# Variants of an antibody Fv against a Sphingomonas KfrA domain protein

The target was the KfrA N-terminal DNA-binding domain-containing protein from Sphingomonas.

Target sequence: MNRDNEIGTIERAFQLARSGACHSVADIRAQLSAEGRDGVHGHLNGASIQRQLREALAARGIDAKSDDED

Starting Fv, with heavy and light chains each numbered sequentially: VH: EVQLVESGGGLVQPGGSLRLSCAASGFTFSDALMNWVRQAPGKGLEWVGEINIPLLEYTTHYAESVKGRFTISRDDSKNSLYLQMNSLKTEDTAVYYCAREGQRRSPSSEPEVNQAPWGQGTTVTVSS VL: DIVMTQTPLSLSVTPGQPASISCKSSQSLVQANGNNGLNWVLQKPGQSPQRLIYEASNRSSGVPDRFSGSGSGTDFTLKISRVEAEDVGVYYCMQIYSLPTFGQGTKLEIK

The two are predicted to dock like this:
């Protein structure tokens, strides 16, 4: 495993949420899968993780429409 | 086997302070968002607060009823979660539980984050 | 905060009869993955709370199949097809879509 051994799937998901080209949690899932990350679906199904990714996207001004809360 | 064991409860006067501990085992503690939940005698469950994993800089959130008085911290090297309670009030009398949220490893696995085992609790009594 | 409203708050049931508990949220609990951020929790007398149902409709390991959860969005139901003496306790719905909040609880007693 290339860079996956240095940065876990959850850590990478939050990097993408904070400063990447991703505009939704679905985008983040797609990007992680494209990077060959293990267990993307399992890692991102937790309620707390989904909430915190929405919040990180919102902090950039990104509208997380698929589960829009506010 | 996942275990959460709360301790540090006791009798304290209003205005006093108390520090609760939660010893965790059986999982990778640094991957888990941790929570405190309480239950006043004869009442329902009330979420108290949470503390994030190191990757999220240990940020915390609190219920309005405890904000400014309670502080959640953790020591990942000791697999331990803490609740510092200051300026205690009689309405803080409760059994305090710790609970965890972990990562789901596969789509077919039961999600641990939503169902973290609850410890047996530790009792805090705030009374004159 | 998301307000969770349970009805009824108390329920007295003859053994072998069904029971049904309603839970309504002030906001939709549908998460990004399509699952609902809603759990059902049972606290038996003198015990710590235990999860019965996660994601609105999935039974936790070891939970008898007489327990079932249903609903989506804002309206959720827990059903017990045949109540047994061991089912006594207080049932809570709990949302985890946002910072967690609980319903008021429904006390189940045997007649």
């Amino acid at each position: 495993m290339n860079r996956d051994n240095e940065i876990g799937t959850i850590e990478r998901a939050f990097q993408l949420a904070r400063s990447g080209a991703c505009h939704s949690v679905a985008d983040i899932r797609a990007q992680l899968s494209a990077e060959g990350r293990d267990g993307v679906h399992g890692h991102l199904n937790g309620a707390s993780i989904q909430r915190q990714l929405r919040e990180a996207l919102a902090a950039r001004g990104i509208d997380a429409k698929s589960d829009d809360e506010d | 086997e996942v275990q959460l064991v709360e301790s540090g409860g006791g009798l304290v006067q209003p205005g006093g302070s108390l520090r609760l501990s939660c010893a965790a085992s059986g999982f990778t503690f640094s991957d888990a968002l941790m929570n405190w939940v309480r239950q006043a005698p004869g009442k329902g469950l009330e979420w108290v607060g949470e503390i994030n994993i190191p990757l999220l800089e240990y940020t915390t959130h609190y219920a309005e009823s405890v904000k400014g008085r309670f502080t959640i911290s953790r020591d990942d090297s000791k697999n331990s979660l803490y609740l510092q309670m200051n300026s205690l009030k009689t309405e803080d009398t409760a059994v305090y539980y710790c609970a965890r949220e972990g990562q789901r490893r596969s789509p077919s696995s039961e999600p641990e984050v939503n169902q973290a085992p609850w410890g047996q609790g530790t009792t805090v009594t705030v009374s004159s | 905060d998301i307000v969770m409203t349970q009805t009824p708050l108390s329920l007295s049931v003859t053994p072998g009869q069904p029971a049904s508990i309603s839970c309504k949220s002030s906001q939709s609990l549908v998460q990004a993955n399509g699952n609902n951020g809603l759990n059902w929790v049972l606290q038996k007398p003198g015990q710590s709370p235990q999860r019965l149902i996660y994601e609105a409709s999935n039974r936790s390991s070891g939970v008898p199949d007489r327990f079932s959860g249903s609903g989506s969005g804002t309206d959720f139901t827990l059903k017990i097809s045949r109540v047994e003496a061991e089912d006594v306790g207080v049932y809570y719905c709990m949302q985890i879509y946002s910072l967690p909040t609980f319903g008021q609880g429904t006390k189940l007693e045997i007649k």

All structures and binding effects described here came from computation, not from measurement.

## 1. Heavy p.Glu101Met

Heavy p.Glu101Met, in CDR-H3, was predicted to impair binding. The glutamate had hydrogen-bonded to both the backbone and the side chain of target Ser48. Methionine is a poor acceptor and presumably could not keep those bonds, although the variant gave no reliable pose to inspect.

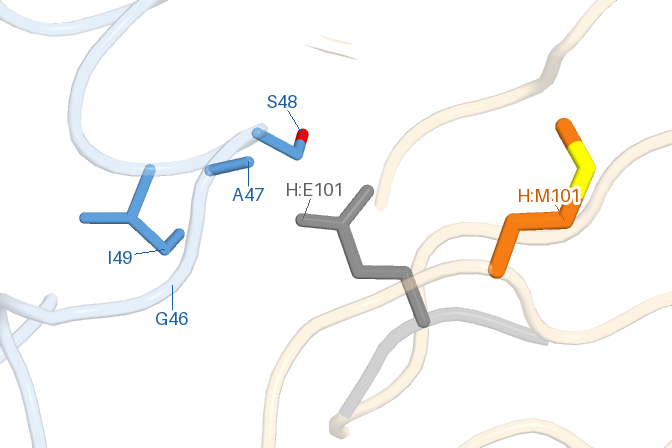
Heavy p.Glu101Met laid onto the baseline pose near target Ala47, Ser48 and Ile49, with the old side chain gray, the new one orange and target residues blue. Each close-up shows one of several predicted models, with close polar atoms joined by dashes; some don't hold up in repeat predictions, and the text doesn't count them.

## 2. Light p.Gln31Glu

Once light p.Gln31Glu was introduced in CDR-L1, the modelled interaction weakened. The glutamine had rested against target Ala47 and Gln50. Glutamate has nearly the same shape, so the cost may have come from partly burying a charge, but its placement was too uncertain to tell.

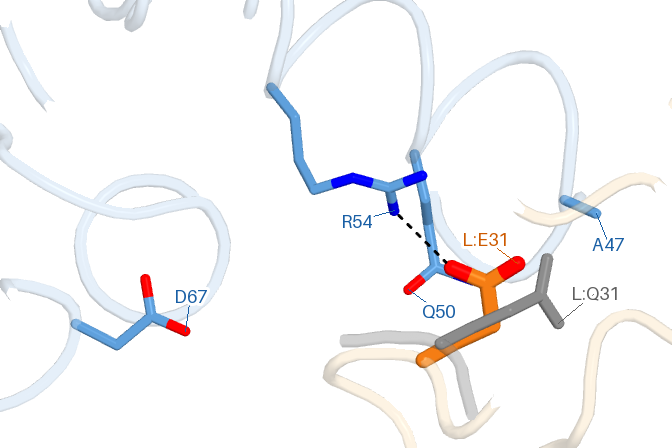
Light p.Gln31Glu with target Ala47, Gln50, Arg54 and Asp67.

## 3. Heavy p.Glu50Trp

Carrying heavy p.Glu50Trp in CDR-H2, the Fv was expected to bind worse than the baseline. The glutamate had formed a salt bridge with target Arg51, which a bulky, neutral indole cannot reproduce. No dependable pose emerged, so lost charge and added bulk both remained plausible causes.

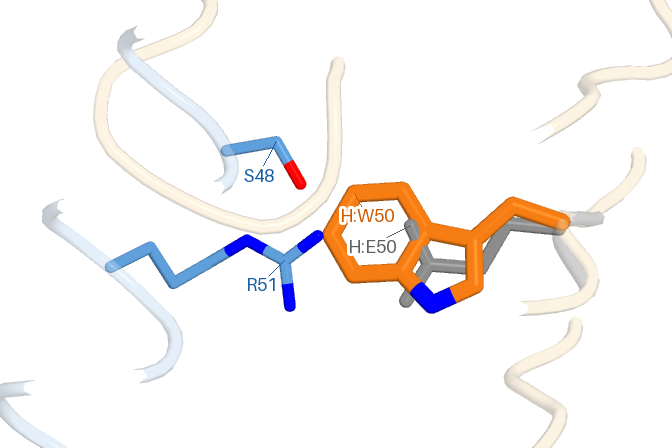
Heavy p.Glu50Trp superposed on the baseline pose, beside target Ser48 and Arg51.

## 4. Heavy p.Glu101Asn

In terms of computed binding, heavy p.Glu101Asn was a step backward, and the complex could not be modelled with confidence. Asparagine can form hydrogen bonds, but it is shorter than glutamate and uncharged. Taken with the methionine result, this suggested that the position facing target Ser48 needed the charge or geometry of a long carboxylate side chain.

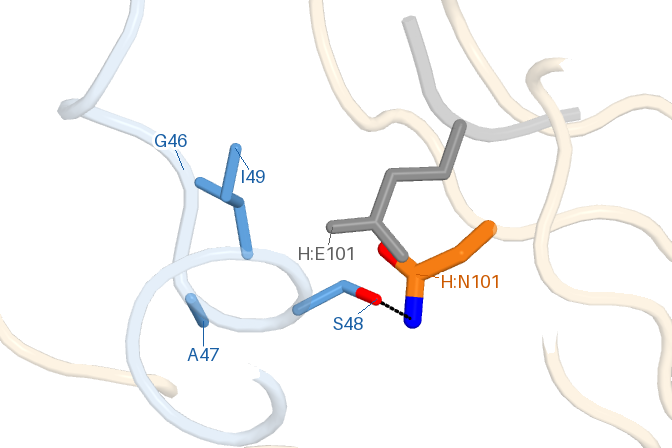
Heavy p.Glu101Asn alongside target Gly46, Ala47, Ser48 and Ile49.

## 5. Light p.Tyr97Glu

The predicted effect of light p.Tyr97Glu, in CDR-L3, was negative. The tyrosine had lain against target Arg54 and Glu69, hydrogen-bonding to Glu69 and, through its own backbone, to Arg54. The variant had no trustworthy pose, but an acid apparently could not stand in for the ring, even with an arginine nearby.

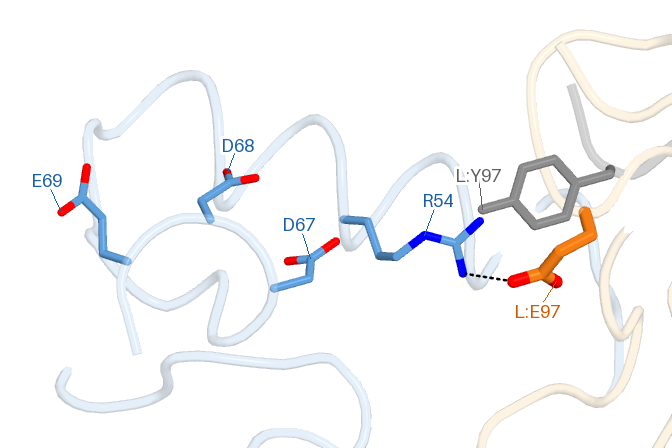
Light p.Tyr97Glu with target Arg54, Asp67, Asp68 and Glu69.

## 6. Light p.Ala32Glu

The light p.Ala32Glu variant, modelled with the target, was seemingly a far stronger binder. This CDR-L1 alanine had touched target Val25 and hydrogen-bonded through its backbone to target Gln50. Glutamate kept both contacts and also reached target Arg54, packing against it and forming a salt bridge. Light Tyr97 gained a hydrogen bond to the same arginine.

The gain most likely came from adding a complementary charge without giving up anything alanine had provided. This variant became the baseline.

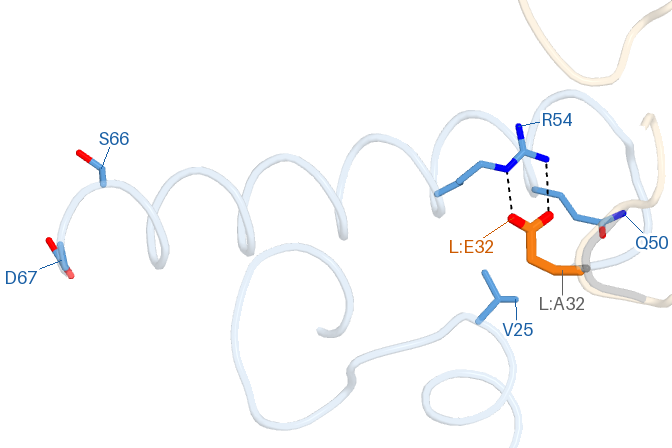
Light p.Ala32Glu among target Val25, Gln50 and Arg54.

## 7. Light p.Glu55Leu

Light p.Glu55Leu, in CDR-L2, appeared to impair predicted binding severely. The glutamate had only grazed target Asn45, and leucine merely brushed target Asn45 and Ala47, so local contacts explained little. The pose shifted, however, and light Glu32 left target Arg54 for a salt bridge with target Arg29 and contact with Ala26. Its hydrogen bond to target Gln50 also passed from its backbone to its side chain. The new arrangement may have been a poor substitute.

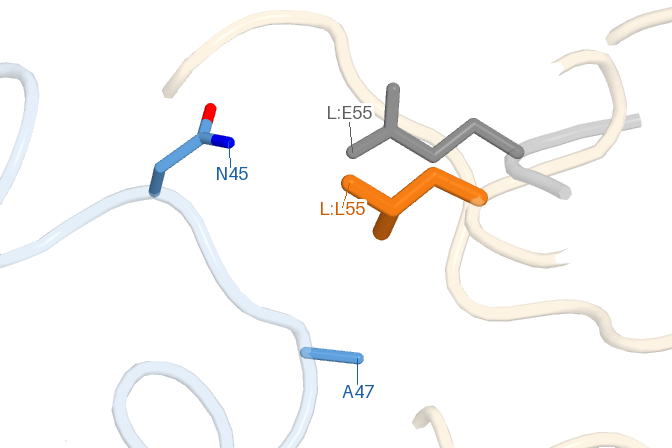
Light p.Glu55Leu near target Asn45 and Ala47.

## 8. Light p.Tyr97Val

With light p.Tyr97Val in place, the computed interaction weakened sharply. In the baseline, tyrosine lay against target Arg54 and hydrogen-bonded to it through backbone and side chain. Valine offers neither a broad face nor a hydroxyl, and it yielded no convincing pose. Since both an acid and a small hydrophobe had lost ground here, the phenolic ring itself probably mattered.

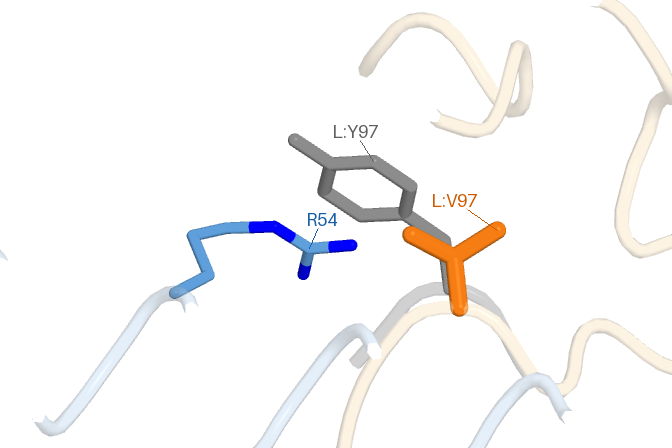
Light p.Tyr97Val overlaid on the baseline pose, next to target Arg54.

## 9. Light p.Gln31Val

Carrying light p.Gln31Val, the Fv was predicted to bind worse than the baseline. Valine still contacted target Ala47 and Gln50, but the pose moved. Light Glu32 lost its salt bridge to target Arg54, light Asn33 lost its backbone hydrogen bond to target Gln50, and heavy Glu50 approached the like charge of target Glu55. These changes seemed to outweigh new packing of heavy Leu33 on target Gln52 and heavy Ile53 on target Phe14.

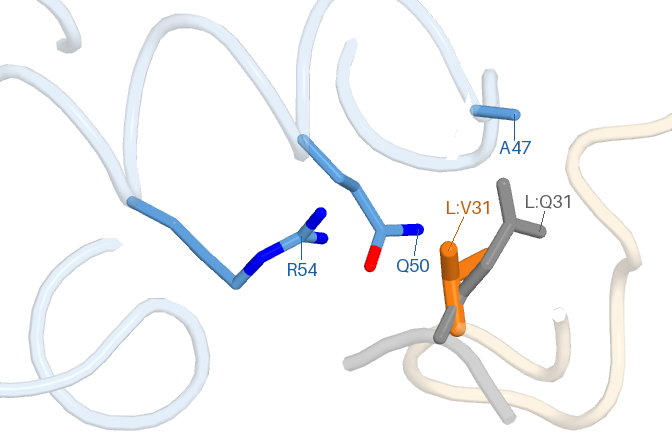
Light p.Gln31Val with target Ala47, Gln50 and Arg54.

## 10. Heavy p.Thr59Leu

For modelled binding, heavy p.Thr59Leu in CDR-H2 was a step down from the baseline. Threonine had made only glancing contact with target Gln52, and leucine found no lasting partner. In the shifted pose, the heavy Leu55 backbone hydrogen-bonded to target Arg18 and heavy Leu56 met target Gln52. These contacts did not account for the decline.

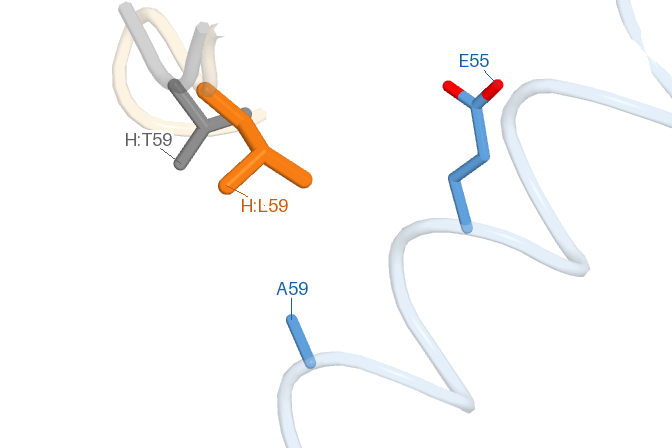
Heavy p.Thr59Leu, with the baseline Fv laid onto the variant's pose, near target Glu55 and Ala59.

## 11. Heavy p.Leu33Thr

The computed effect of heavy p.Leu33Thr, in CDR-H1, was unfavorable. Leucine had lightly touched target Ser48 and Gln52. Threonine reached only the serine, while heavy Leu56 picked up contact with the glutamine. A smaller, more polar residue may have filled this space less well, but such faint contacts were thin evidence.

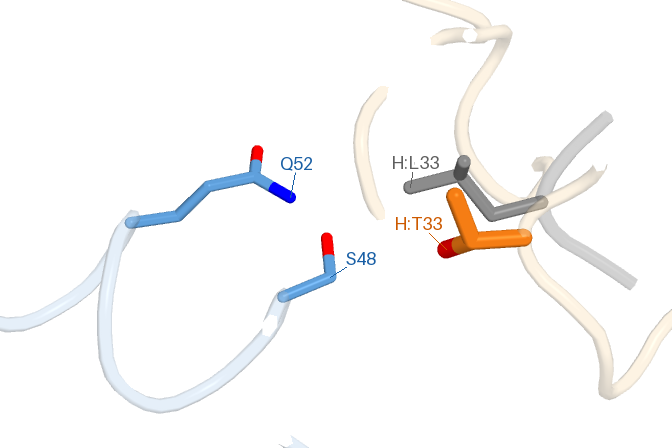
Heavy p.Leu33Thr beside target Ser48 and Gln52.

## 12. Light p.Asn33Asp

The light p.Asn33Asp variant, altered in CDR-L1, was modelled as a weaker binder. Asparagine had hydrogen-bonded to the backbone and side chain of target Asn45. Aspartate lost those bonds, though it kept its contacts with target Gln50 and added a hydrogen bond there. Light Gln31 also slipped off that glutamine. The amide's ability to donate hydrogen bonds, which a carboxylate lacks, was probably what suited target Asn45.

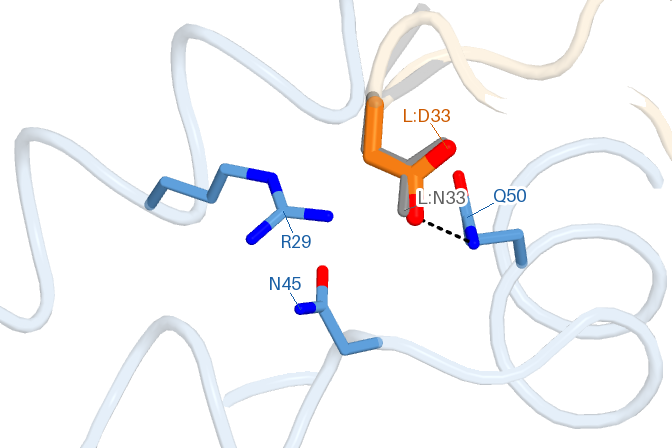
Light p.Asn33Asp with target Arg29, Asn45 and Gln50.

## 13. Light p.Gln31Leu

Light p.Gln31Leu appeared to impair binding in the prediction. Leucine retained glutamine's contact with target Ala47 but not with Gln50. As the pose shifted, light Glu32 traded target Arg54 for Arg29, and light Asn33 lost its backbone hydrogen bond to target Gln50. With glutamate, valine and leucine all faring worse, a neutral polar side chain seemed best able to keep this loop in register.

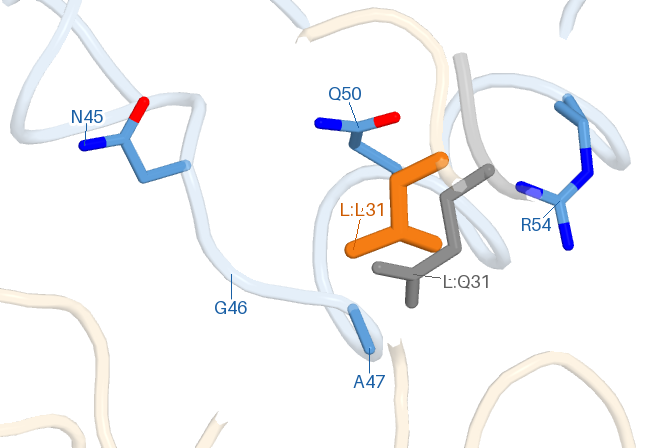
Light p.Gln31Leu near target Asn45, Ala47, Gln50 and Arg54.

## 14. Light p.Glu32Leu

Once light p.Glu32Leu was introduced, the predicted interaction weakened greatly. Leucine preserved the contact with target Val25 and the backbone hydrogen bond to target Gln50, and even packed against that glutamine. It gave up both the salt bridge and the packing with target Arg54. Alanine and leucine were thus each far behind glutamate, which pointed to charge pairing more than size as the useful property.

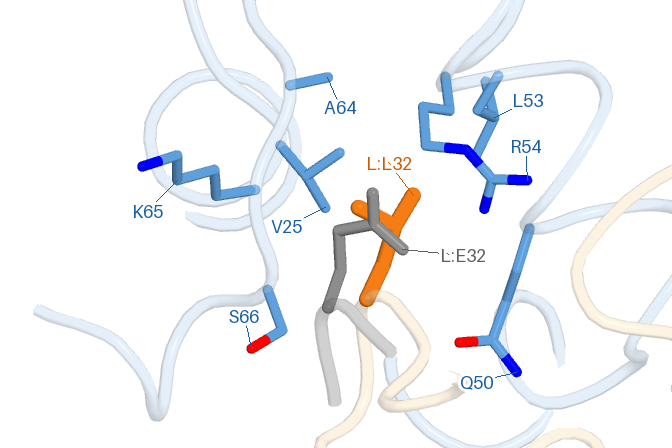
Light p.Glu32Leu among target Val25, Gln50, Leu53 and Arg54.

## 15. Heavy p.Arg104Tyr

Carrying heavy p.Arg104Tyr in CDR-H3, the Fv was expected to bind better than the baseline. Arginine had only skimmed target Gly42 and Asn45, whereas tyrosine settled against target Ser48 and Ile49. The pose adjusted, and heavy Glu101 exchanged packing on target Ser48 for a salt bridge with target Arg51. Heavy Leu55 and Leu56 gained contact with target Phe14 and Gln52, respectively, while light Gln31 lost contact with target Gln50.

An aromatic ring plausibly suited this partly nonpolar helical surface better than a flexible cation, though the rearranged contacts may have contributed too. The replacement joined light p.Ala32Glu in the baseline.

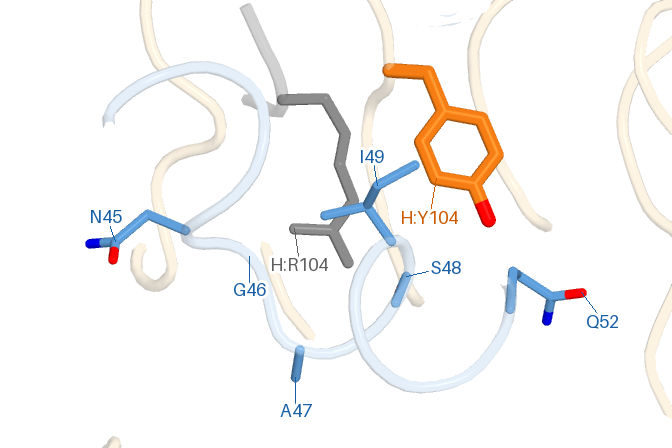
Heavy p.Arg104Tyr with target Asn45, Ser48, Ile49 and Gln52.

## 16. Heavy p.Val113Tyr

In terms of predicted binding, heavy p.Val113Tyr was neither a clear gain nor a clear loss. Neither residue at this CDR-H3 position engaged the target consistently, which probably explained the tolerance. Elsewhere, light Gln31 regained contact with target Gln50 and heavy Leu55 lost it with target Phe14. The baseline kept its valine.

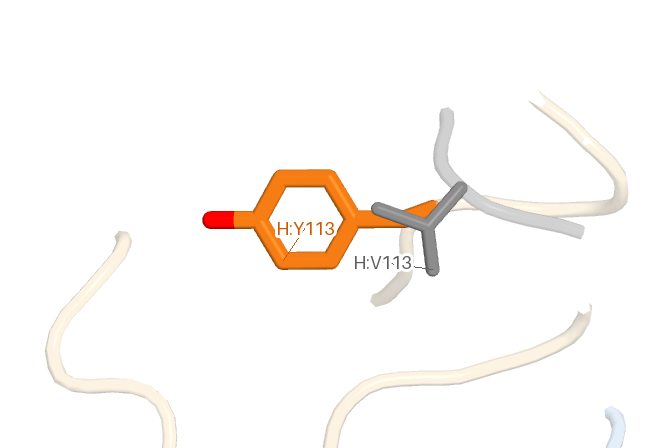
Heavy p.Val113Tyr, with no target residue close enough to be drawn.

## 17. Light p.Leu99Ile

The computed effect of light p.Leu99Ile, in CDR-L3, was essentially neutral. Both isomers made only marginal contact with target Arg51, so moving the side-chain branch presumably changed little. Light Gln31 again recovered its contact with target Gln50, without evident benefit, and the replacement was not carried forward.

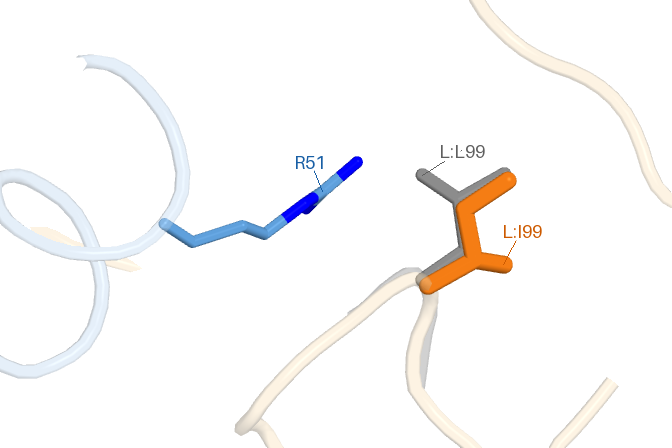
Light p.Leu99Ile beside target Arg51.

## The final design and what the predictions favored

The best design combined light p.Ala32Glu with heavy p.Arg104Tyr. It was predicted to bind far better than the starting Fv, and its interface was modelled with moderate confidence.

Final sequence: VH: EVQLVESGGGLVQPGGSLRLSCAASGFTFSDALMNWVRQAPGKGLEWVGEINIPLLEYTTHYAESVKGRFTISRDDSKNSLYLQMNSLKTEDTAVYYCAREGQYRSPSSEPEVNQAPWGQGTTVTVSS VL: DIVMTQTPLSLSVTPGQPASISCKSSQSLVQENGNNGLNWVLQKPGQSPQRLIYEASNRSSGVPDRFSGSGSGTDFTLKISRVEAEDVGVYYCMQIYSLPTFGQGTKLEIK

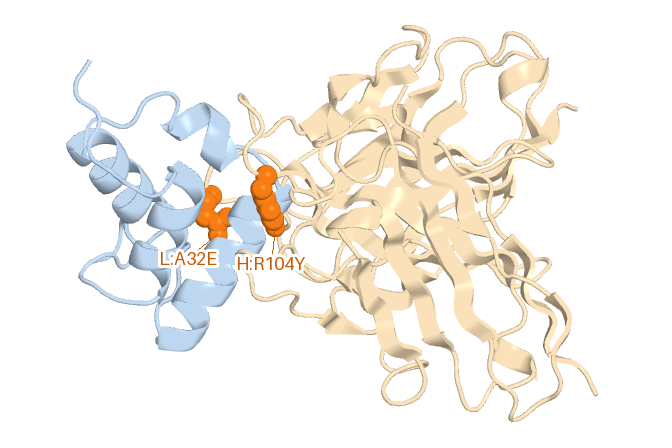
The whole final complex, with the target pale blue, the Fv pale orange, and the side chains of light Glu32 and heavy Tyr104 as orange spheres.

The predictions favored a binder that met the arginines of the target helix around Asn45 to Arg54 with glutamates: light Glu32 for target Arg54, and heavy Glu50 and Glu101 for target Arg51. They also favored aromatic packing, with light Tyr97 against target Arg54 and heavy Tyr104 over target Ser48 and Ile49. Neutral amides were preferred on either side of light Glu32, with light Gln31 resting on target Ala47 and light Asn33 bonding to target Asn45 and Gln50. Heavy Leu55 and Leu56 supplied nonpolar cover around target Phe14, and heavy Arg105 paired with target Glu11, although no replacement tested them.

The predictions argued against removing those glutamates or light Tyr97, and against adding acid indiscriminately, since it fared worse at light positions 31, 33 and 97. Aliphatic replacements at light positions 31 and 32 were also disfavored, as were the variants whose poses drew light Glu32 away from target Arg54. Sparse contact did not make a position free to change, and light Glu55, heavy Leu33 and heavy Thr59 were each predicted to serve better than the replacement tried.